User: An arginine juts from a helix of my target, a pyrimidine dimer DNA glycosylase from Bacillota, toward a nanobody binder.

The target is: MRLWHQDIIELLPRQQLLGQHRECCALRGNGWGRKHETVDYVFRYSPYRLFAYHQLVMEEMMERGYRVSKEWLIAEYRGMKCPRYDTLNPVDLETPIYPEHNQDYLQECLWNLKAKGIDLPINKIK

The starting nanobody is: QVQLVESGGGLVQPGGSLRLSCVDSRSILEDKDNNWYRQAPGKERELVAALEIDGDTKYADSVKGRFTISRDNAKNTVYLQMRDLKPEDTAVYYCNLIDVITMKPLPWGQGTQVTVSS

Here is the predicted structure of the unmutated complex.
């Protein structure tokens, strides 16, 4: 609830990785701009940043052998039920893509996963 | 072609319980968002319960605390346990799956009728 810190995407268990893909798809489409305490910051930036974050998720999915629907690799695509952007101009991306993905947020994500019984290999972060 | 089959509906008195089942013949529930919808006469289909791929659940406010969604992967079955049924719960209930990898829904089934009356 729900963009996991970008540095842990490659470490997520299958169900959390696929859940992140679903959340990104929803937010790119009709979920954009809808009030959501944990993701309100996303709407203060260009939607291109969300696409860039979603690319990290989809790249990891493809590395694991999932066949991602090719339409989602198009920045303007917003799902079957939402009209595409006419144009979505690229923006210069920072590292992390969202400044909110800082060290405090990383710890918050790790604690959330641990509460679910998921211990990530912390030595592989960064 | 995947076909979803809903069952377990029927006539029940107010305060009663039913357990609805949704069976998928292709054993594909694991990579899906699993949802229950209902449609009362003259109303639009509404989401009742969702079991998301990561295990999170969501419920309509009208059924919170009374309905429970669950999944048995060994039986390829999604359940909706309904307790303390009320006349306003009368509807045709449908299960629905969304393939999270593709974000495409599976076709609707025929649904199962739940009728709550004295």
């Amino acid at each position: 609830m729900r963009l996991w810190h970008q540095d842990i995407i490659e470490l997520l268990p299958r169900q959390q990785l696929l859940g992140q893909h679903r959340e990104c798809c929803a937010l790119r489409g009709n979920g954009w701009g809808r009030k959501h305490e944990t993701v309100d910051y996303v709407f203060r930036y260009s939607p291109y940043r969300l696409f860039a974050y979603h690319q990290l998720v989809m790249e990891e999915m493809m590395e694991r052998g999932y066949r991602v629907s090719k339409e989602w690799l198009i920045a303007e695509y917003r799902g079957m039920k939402c009209p595409r952007y006419d144009t979505l101009n690229p923006v210069d991306l920072e590292t992390p893509i969202y400044p909110e993905h800082n060290q405090d947020y990383l710890q918050e994500c790790l604690w959330n996963l641990k509460a679910k019984g998921i211990d990530l290999p912390i030595n592989k972060i960064k | 072609q995947v076909q979803l089959v809903e069952s377990g509906g029927g006539l029940v008195q107010p305060g009663g319980s039913l357990r609805l089942s949704c069976v998928d013949s292709r054993s594909i529930l694991e990579d899906k968002d699993n949802n229950w919808y209902r449609q009362a006469p003259g109303k639009e289909r509404e989401l009742v319960a969702a079991l998301e791929i990561d295990g999170d659940t969501k419920y309509a406010d009208s059924v919170k605390g009374r309905f429970t969604i669950s999944r048995d992967n060994a039986k390829n079955t999604v359940y909706l346990q309904m307790r303390d049924l009320k006349p306003e719960d009368t509807a045709v209930y449908y299960c629905n799956l969304i393939d999270v990898i593709t974000m495409k829904p599976l076709p609707w089934g025929q649904g199962t009728q739940v009728t709550v009356s004295s």

Numbering each chain sequentially, how do they meet?

Advisor: That arginine is the target's R22, which forms salt bridges with the binder's D33, E52 and D54. Nearby, the target's L18 touches the binder's I53 and V100. All structures and outcomes here come from model predictions, not experiments.

User: What does the binder mutation D33W do in CDR1?

Advisor: It is predicted to destabilize the complex severely. D33 pairs with the target's R22, whereas with tryptophan no reliable binding arrangement emerges. Lost charge and added bulk could both contribute.

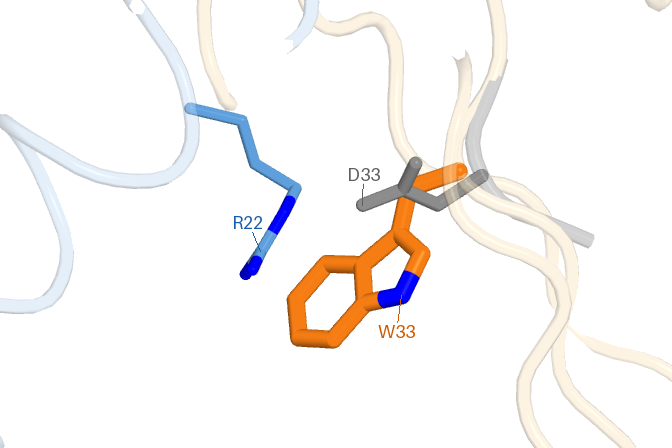
D33W beside the target's R22, with the old side chain gray, the new one orange and target residues blue. In every panel, a dashed line is a polar contact in that particular model; only those that persist from model to model count as bonds in the text.

User: What about I53V in CDR2?

Advisor: This is expected to help, and it becomes the current lead. Both side chains rest against the target's L18, so the contacts don't explain the gain.

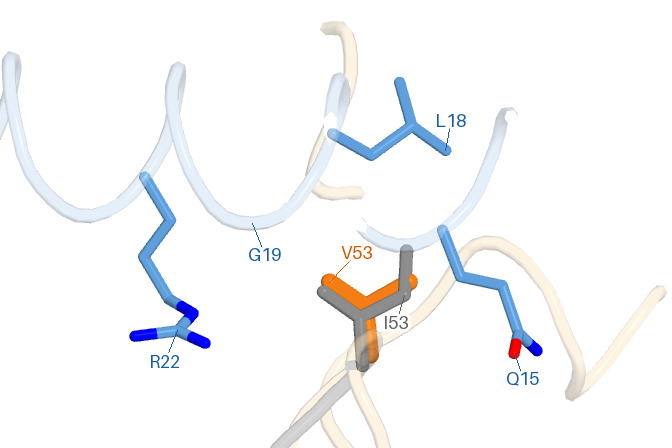
I53V with the target's Q15, L18, G19 and R22.

User: And D54E with G55D, in the same loop?

Advisor: The pair is predicted to improve binding and is carried forward. The longer E54 keeps the salt bridge to the target's R22 and reaches G19, despite nearing the like-charged E23. D55 hydrogen-bonds to the target's Q15, where glycine had no stable contact. The binder also gains a backbone hydrogen bond between V53 and Q15, and contact between I101 and L18. Either mutation could be responsible.

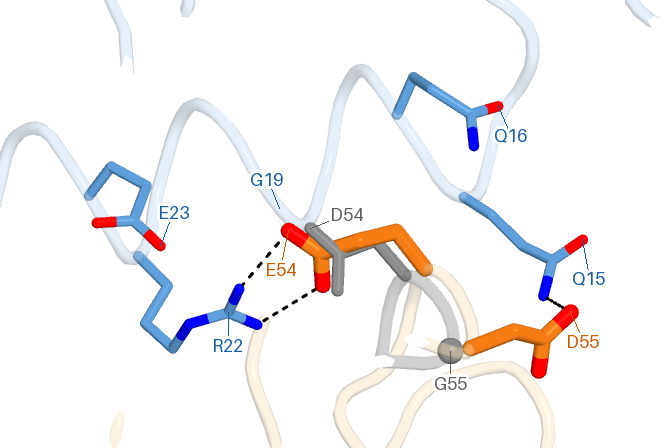
D54E and G55D with the target's Q15, G19, R22 and E23.

User: How does T102N fare in CDR3?

Advisor: Predicted binding is essentially unchanged, so the current lead stays. T102 has a backbone hydrogen bond with the target's S69, while asparagine only grazes R67 and S69. That bond seems dispensable.

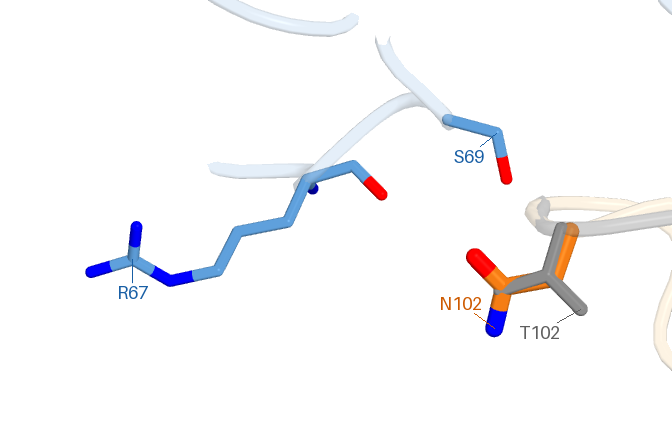
T102N with the target's R67 and S69.

User: And V100T with T102L?

Advisor: This design is expected to hurt badly. The binder's V100 contacts the target's L18 and T102 bonds with S69, but the variant has no dependable placement. A hydroxyl may suit the greasy L18 poorly, though leucine could equally be the cause.

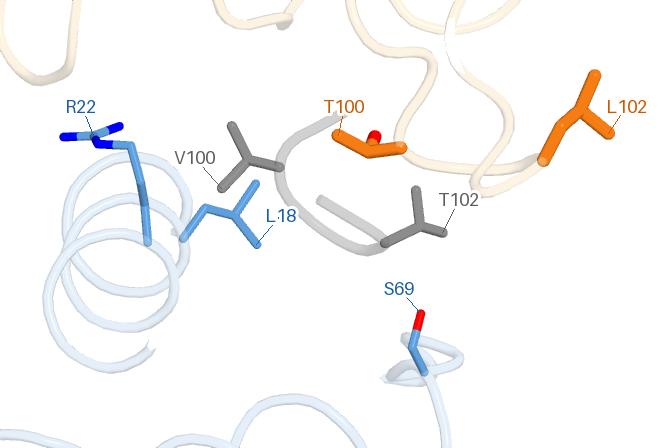
V100T and T102L, laid onto the current lead's pose, with the target's L18, R22 and S69.

User: What happens with D31P in CDR1?

Advisor: It is predicted to impair binding. A salt bridge to the target's R14 gives way to nonpolar contact with R14 and L18. Proline's rigid backbone may matter as well as the missing charge.

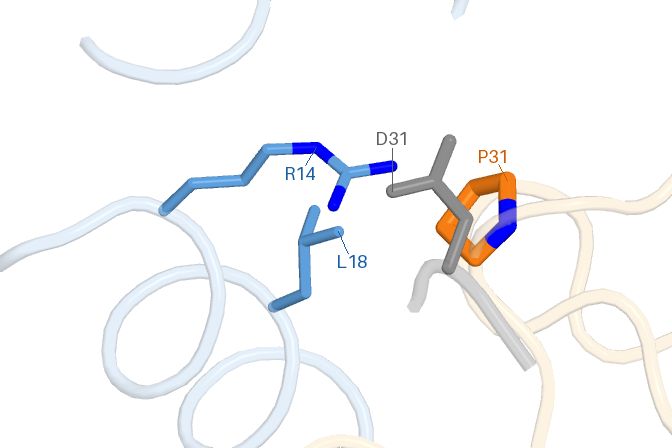
D31P with the target's R14 and L18.

User: How about D31W with D55E?

Advisor: Together they are predicted to destabilize the complex. W31 trades the salt bridge for packing against the target's R14, L18 and Y66, while E55 keeps the Q15 hydrogen bond and lies closer along that residue. More contact brings no evident benefit here.

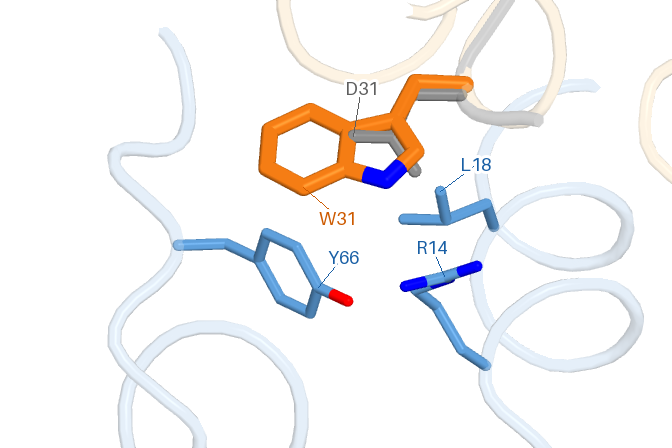
D31W with the target's R14, L18 and Y66.

User: And E30K with D55P?

Advisor: These are expected to hurt. The binder's position 30 loses its backbone hydrogen bond with the target's R14, and proline cannot keep D55's bond to Q15. CDR2 appears to shift: V53 also loses its Q15 bond, and E54 swaps the target's R22 for K116.

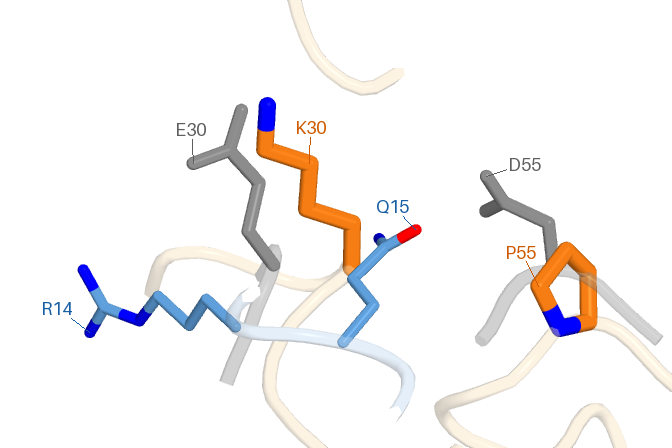
E30K and D55P with the target's R14 and Q15.

User: What do D31S and D33L do?

Advisor: They are predicted to impair binding sharply. S31 merely brushes the target's R14 and L18, and L33 touches R22 without pairing with its charge. Both salt bridges disappear, as does the one from the binder's E54 to R22. These arginines plausibly favor acidic partners.

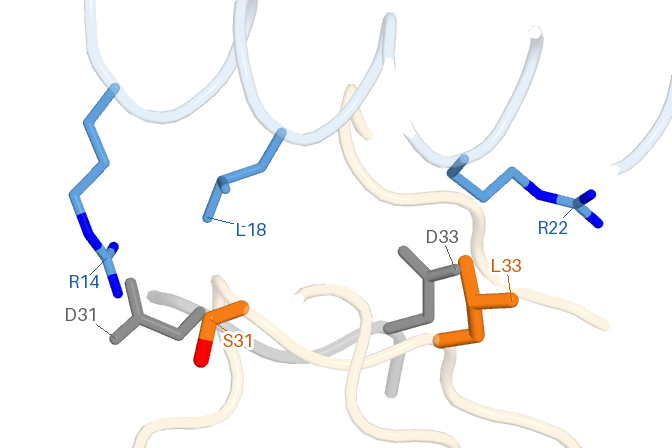
D31S and D33L with the target's R14, L18 and R22.

User: And K32A with N34Q, also in CDR1?

Advisor: This pair is predicted to stabilize the complex, making it the current lead. Neither position contacts the target consistently, before or after. An effect on loop shape, or removing a positive charge from a binder facing arginines, might explain it, but the contacts don't.

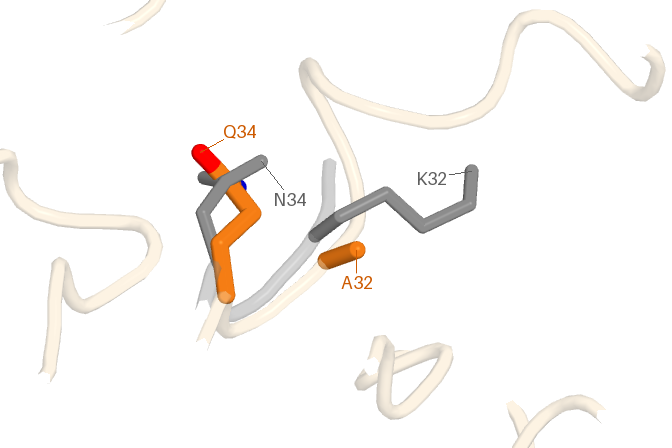
K32A and N34Q, with no target residue close enough to be drawn.

User: What about D31Q with E54L?

Advisor: Expect them to hurt considerably. Q31 holds the target's R14 by a hydrogen bond instead of a salt bridge, and L54 lies against Q15 and G19, giving up R22. A new salt bridge from the binder's K104 to the target's E71 apparently cannot compensate.

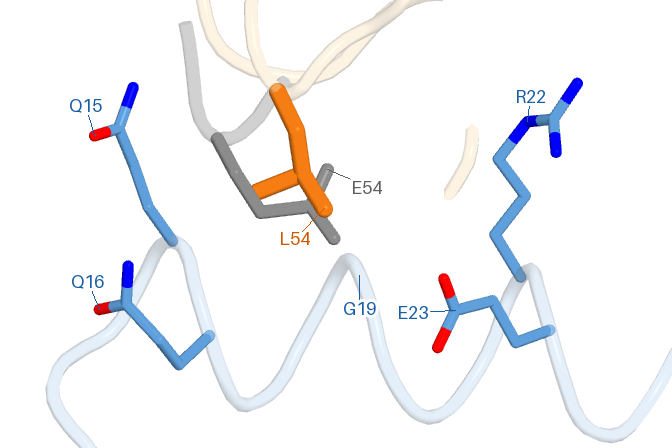
E54L with the target's Q15, G19, R22 and E23.

User: And D55Y with M103L, in CDR3?

Advisor: The design is predicted to destabilize the complex substantially. Y55 leans on the target's Q15 without aspartate's hydrogen bond, and the binder's V53 loses its Q15 bond too. L103 keeps methionine's contacts with the target's R22 and C25 and adds W72. The lost bonds are a possible cause, but the two mutations cannot be separated.

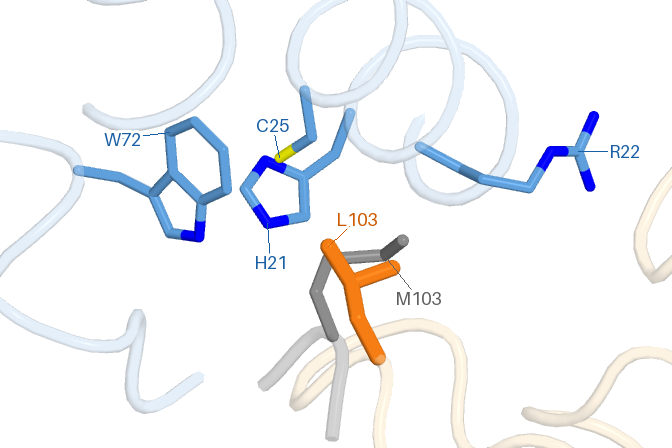
M103L with the target's H21, R22, C25 and W72.

User: How does V53Y do?

Advisor: It is predicted to impair binding. Valine touches the target's L18 and bonds to Q15 through the backbone. Tyrosine hydrogen-bonds to Q15's backbone and spreads across Q15, L18, G19 and R22, but the binder's E30 loses its R14 bond and E54 leaves G19. Since valine also outperforms isoleucine, this spot probably favors a small side chain.

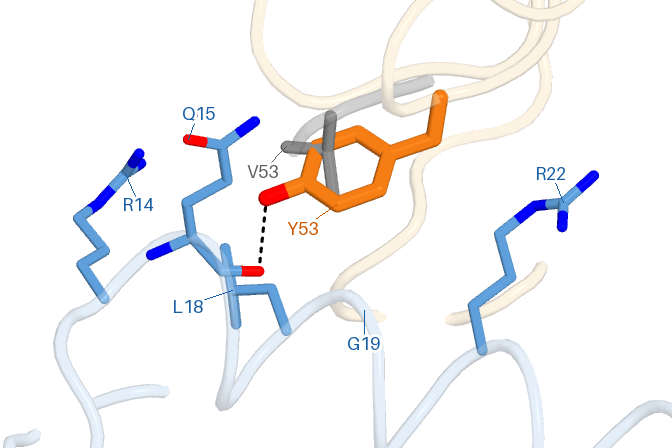
V53Y with the target's Q15, L18, G19 and R22.

User: What about D56T in CDR2 with I101F in CDR3?

Advisor: They are expected to hurt a great deal. T56 loses the salt bridge to the target's K116. F101 keeps isoleucine's contacts with the target's L18 and Y66 and adds R67, but loses the backbone hydrogen bond to H21. The binder's E30 and D55 lose their hydrogen bonds as well.

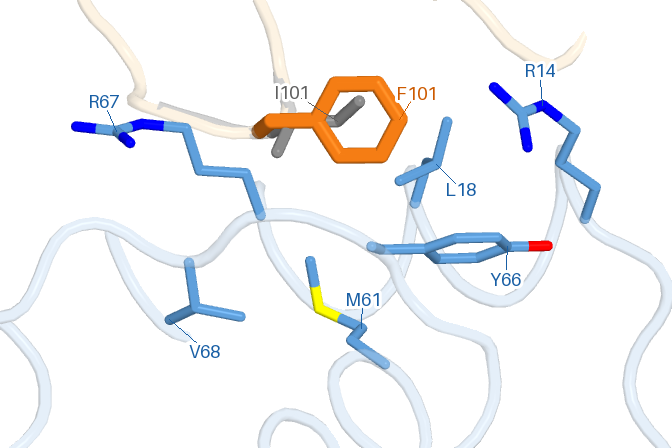
I101F with the target's L18, M61, Y66 and R67.

User: And I101L with T102H?

Advisor: These are predicted to impair binding severely. L101 still meets the target's L18 and Y66 but lacks the H21 bond, while H102 loses the S69 bond and just skims R67. The binder's E30 and D55 again let go. Isoleucine's branching may help set the backbone against H21, though neither replacement appears alone.

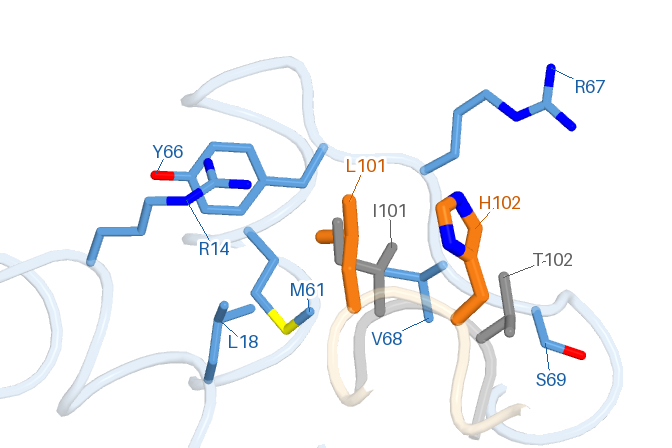
I101L and T102H with the target's L18, Y66, R67 and S69.

User: How about D31Y with T102S?

Advisor: Predicted binding stays about level, and the current lead stands. Y31 exchanges the salt bridge for packing against the target's R14, L18 and Y66, and S102 retains the backbone bond to S69. Position 31 therefore seems able to do without its charge, at least in this pairing.

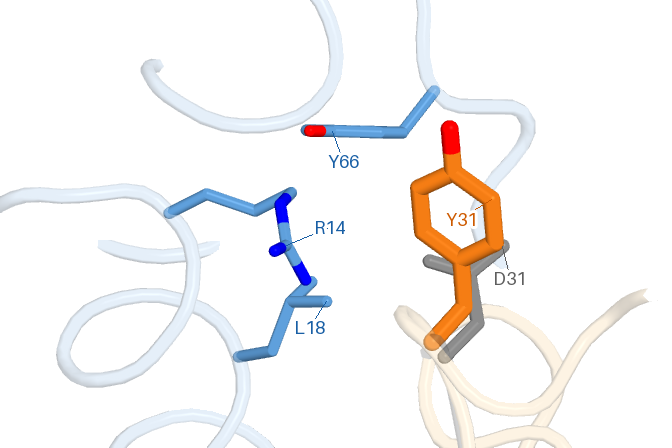
D31Y with the target's R14, L18 and Y66.

User: Which design is best overall?

Advisor: The one carrying K32A, N34Q, I53V, D54E and G55D. It is predicted to improve binding greatly over the start, with a confidently modelled interface.

Its sequence is: QVQLVESGGGLVQPGGSLRLSCVDSRSILEDADQNWYRQAPGKERELVAALEVEDDTKYADSVKGRFTISRDNAKNTVYLQMRDLKPEDTAVYYCNLIDVITMKPLPWGQGTQVTVSS

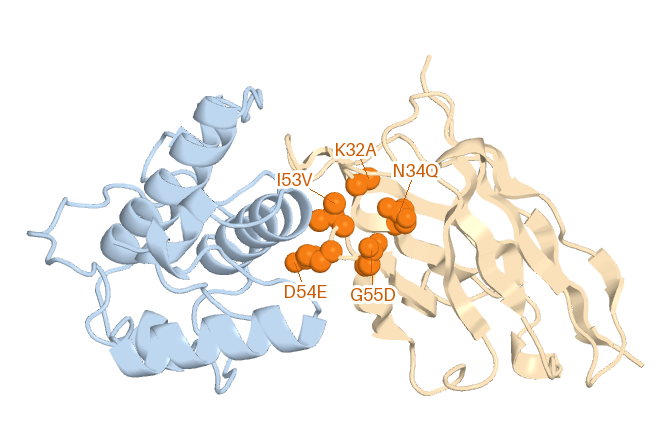
The whole final complex, with the target pale blue, the binder pale orange and side chains that differ from the start as orange spheres.

User: What does this target want from a binder?

Advisor: The predictions favor acidic residues facing its positive charges: the binder's D33, E52 and E54 around the target's R22, D56 at K116, and D31 at R14, where tyrosine may also serve. The target's Q15 suits a hydrogen-bonding partner such as D55.

They also favor modest nonpolar side chains: the binder's V53, V100 and I101 against the target's L18, with I101's backbone bonded to H21, and M103 beside R22 and C25. Binder position 102 tolerates small polar residues, and A32 with Q34 is favored without any steady contact.

The predictions argue against hydrophobic replacements for the acids around R22, bulk at binder position 53 and proline at 31. Designs replacing V100, I101, M103 or D56 also fare poorly, though each carries a second mutation. Extra contact area alone is no sign of better predicted binding.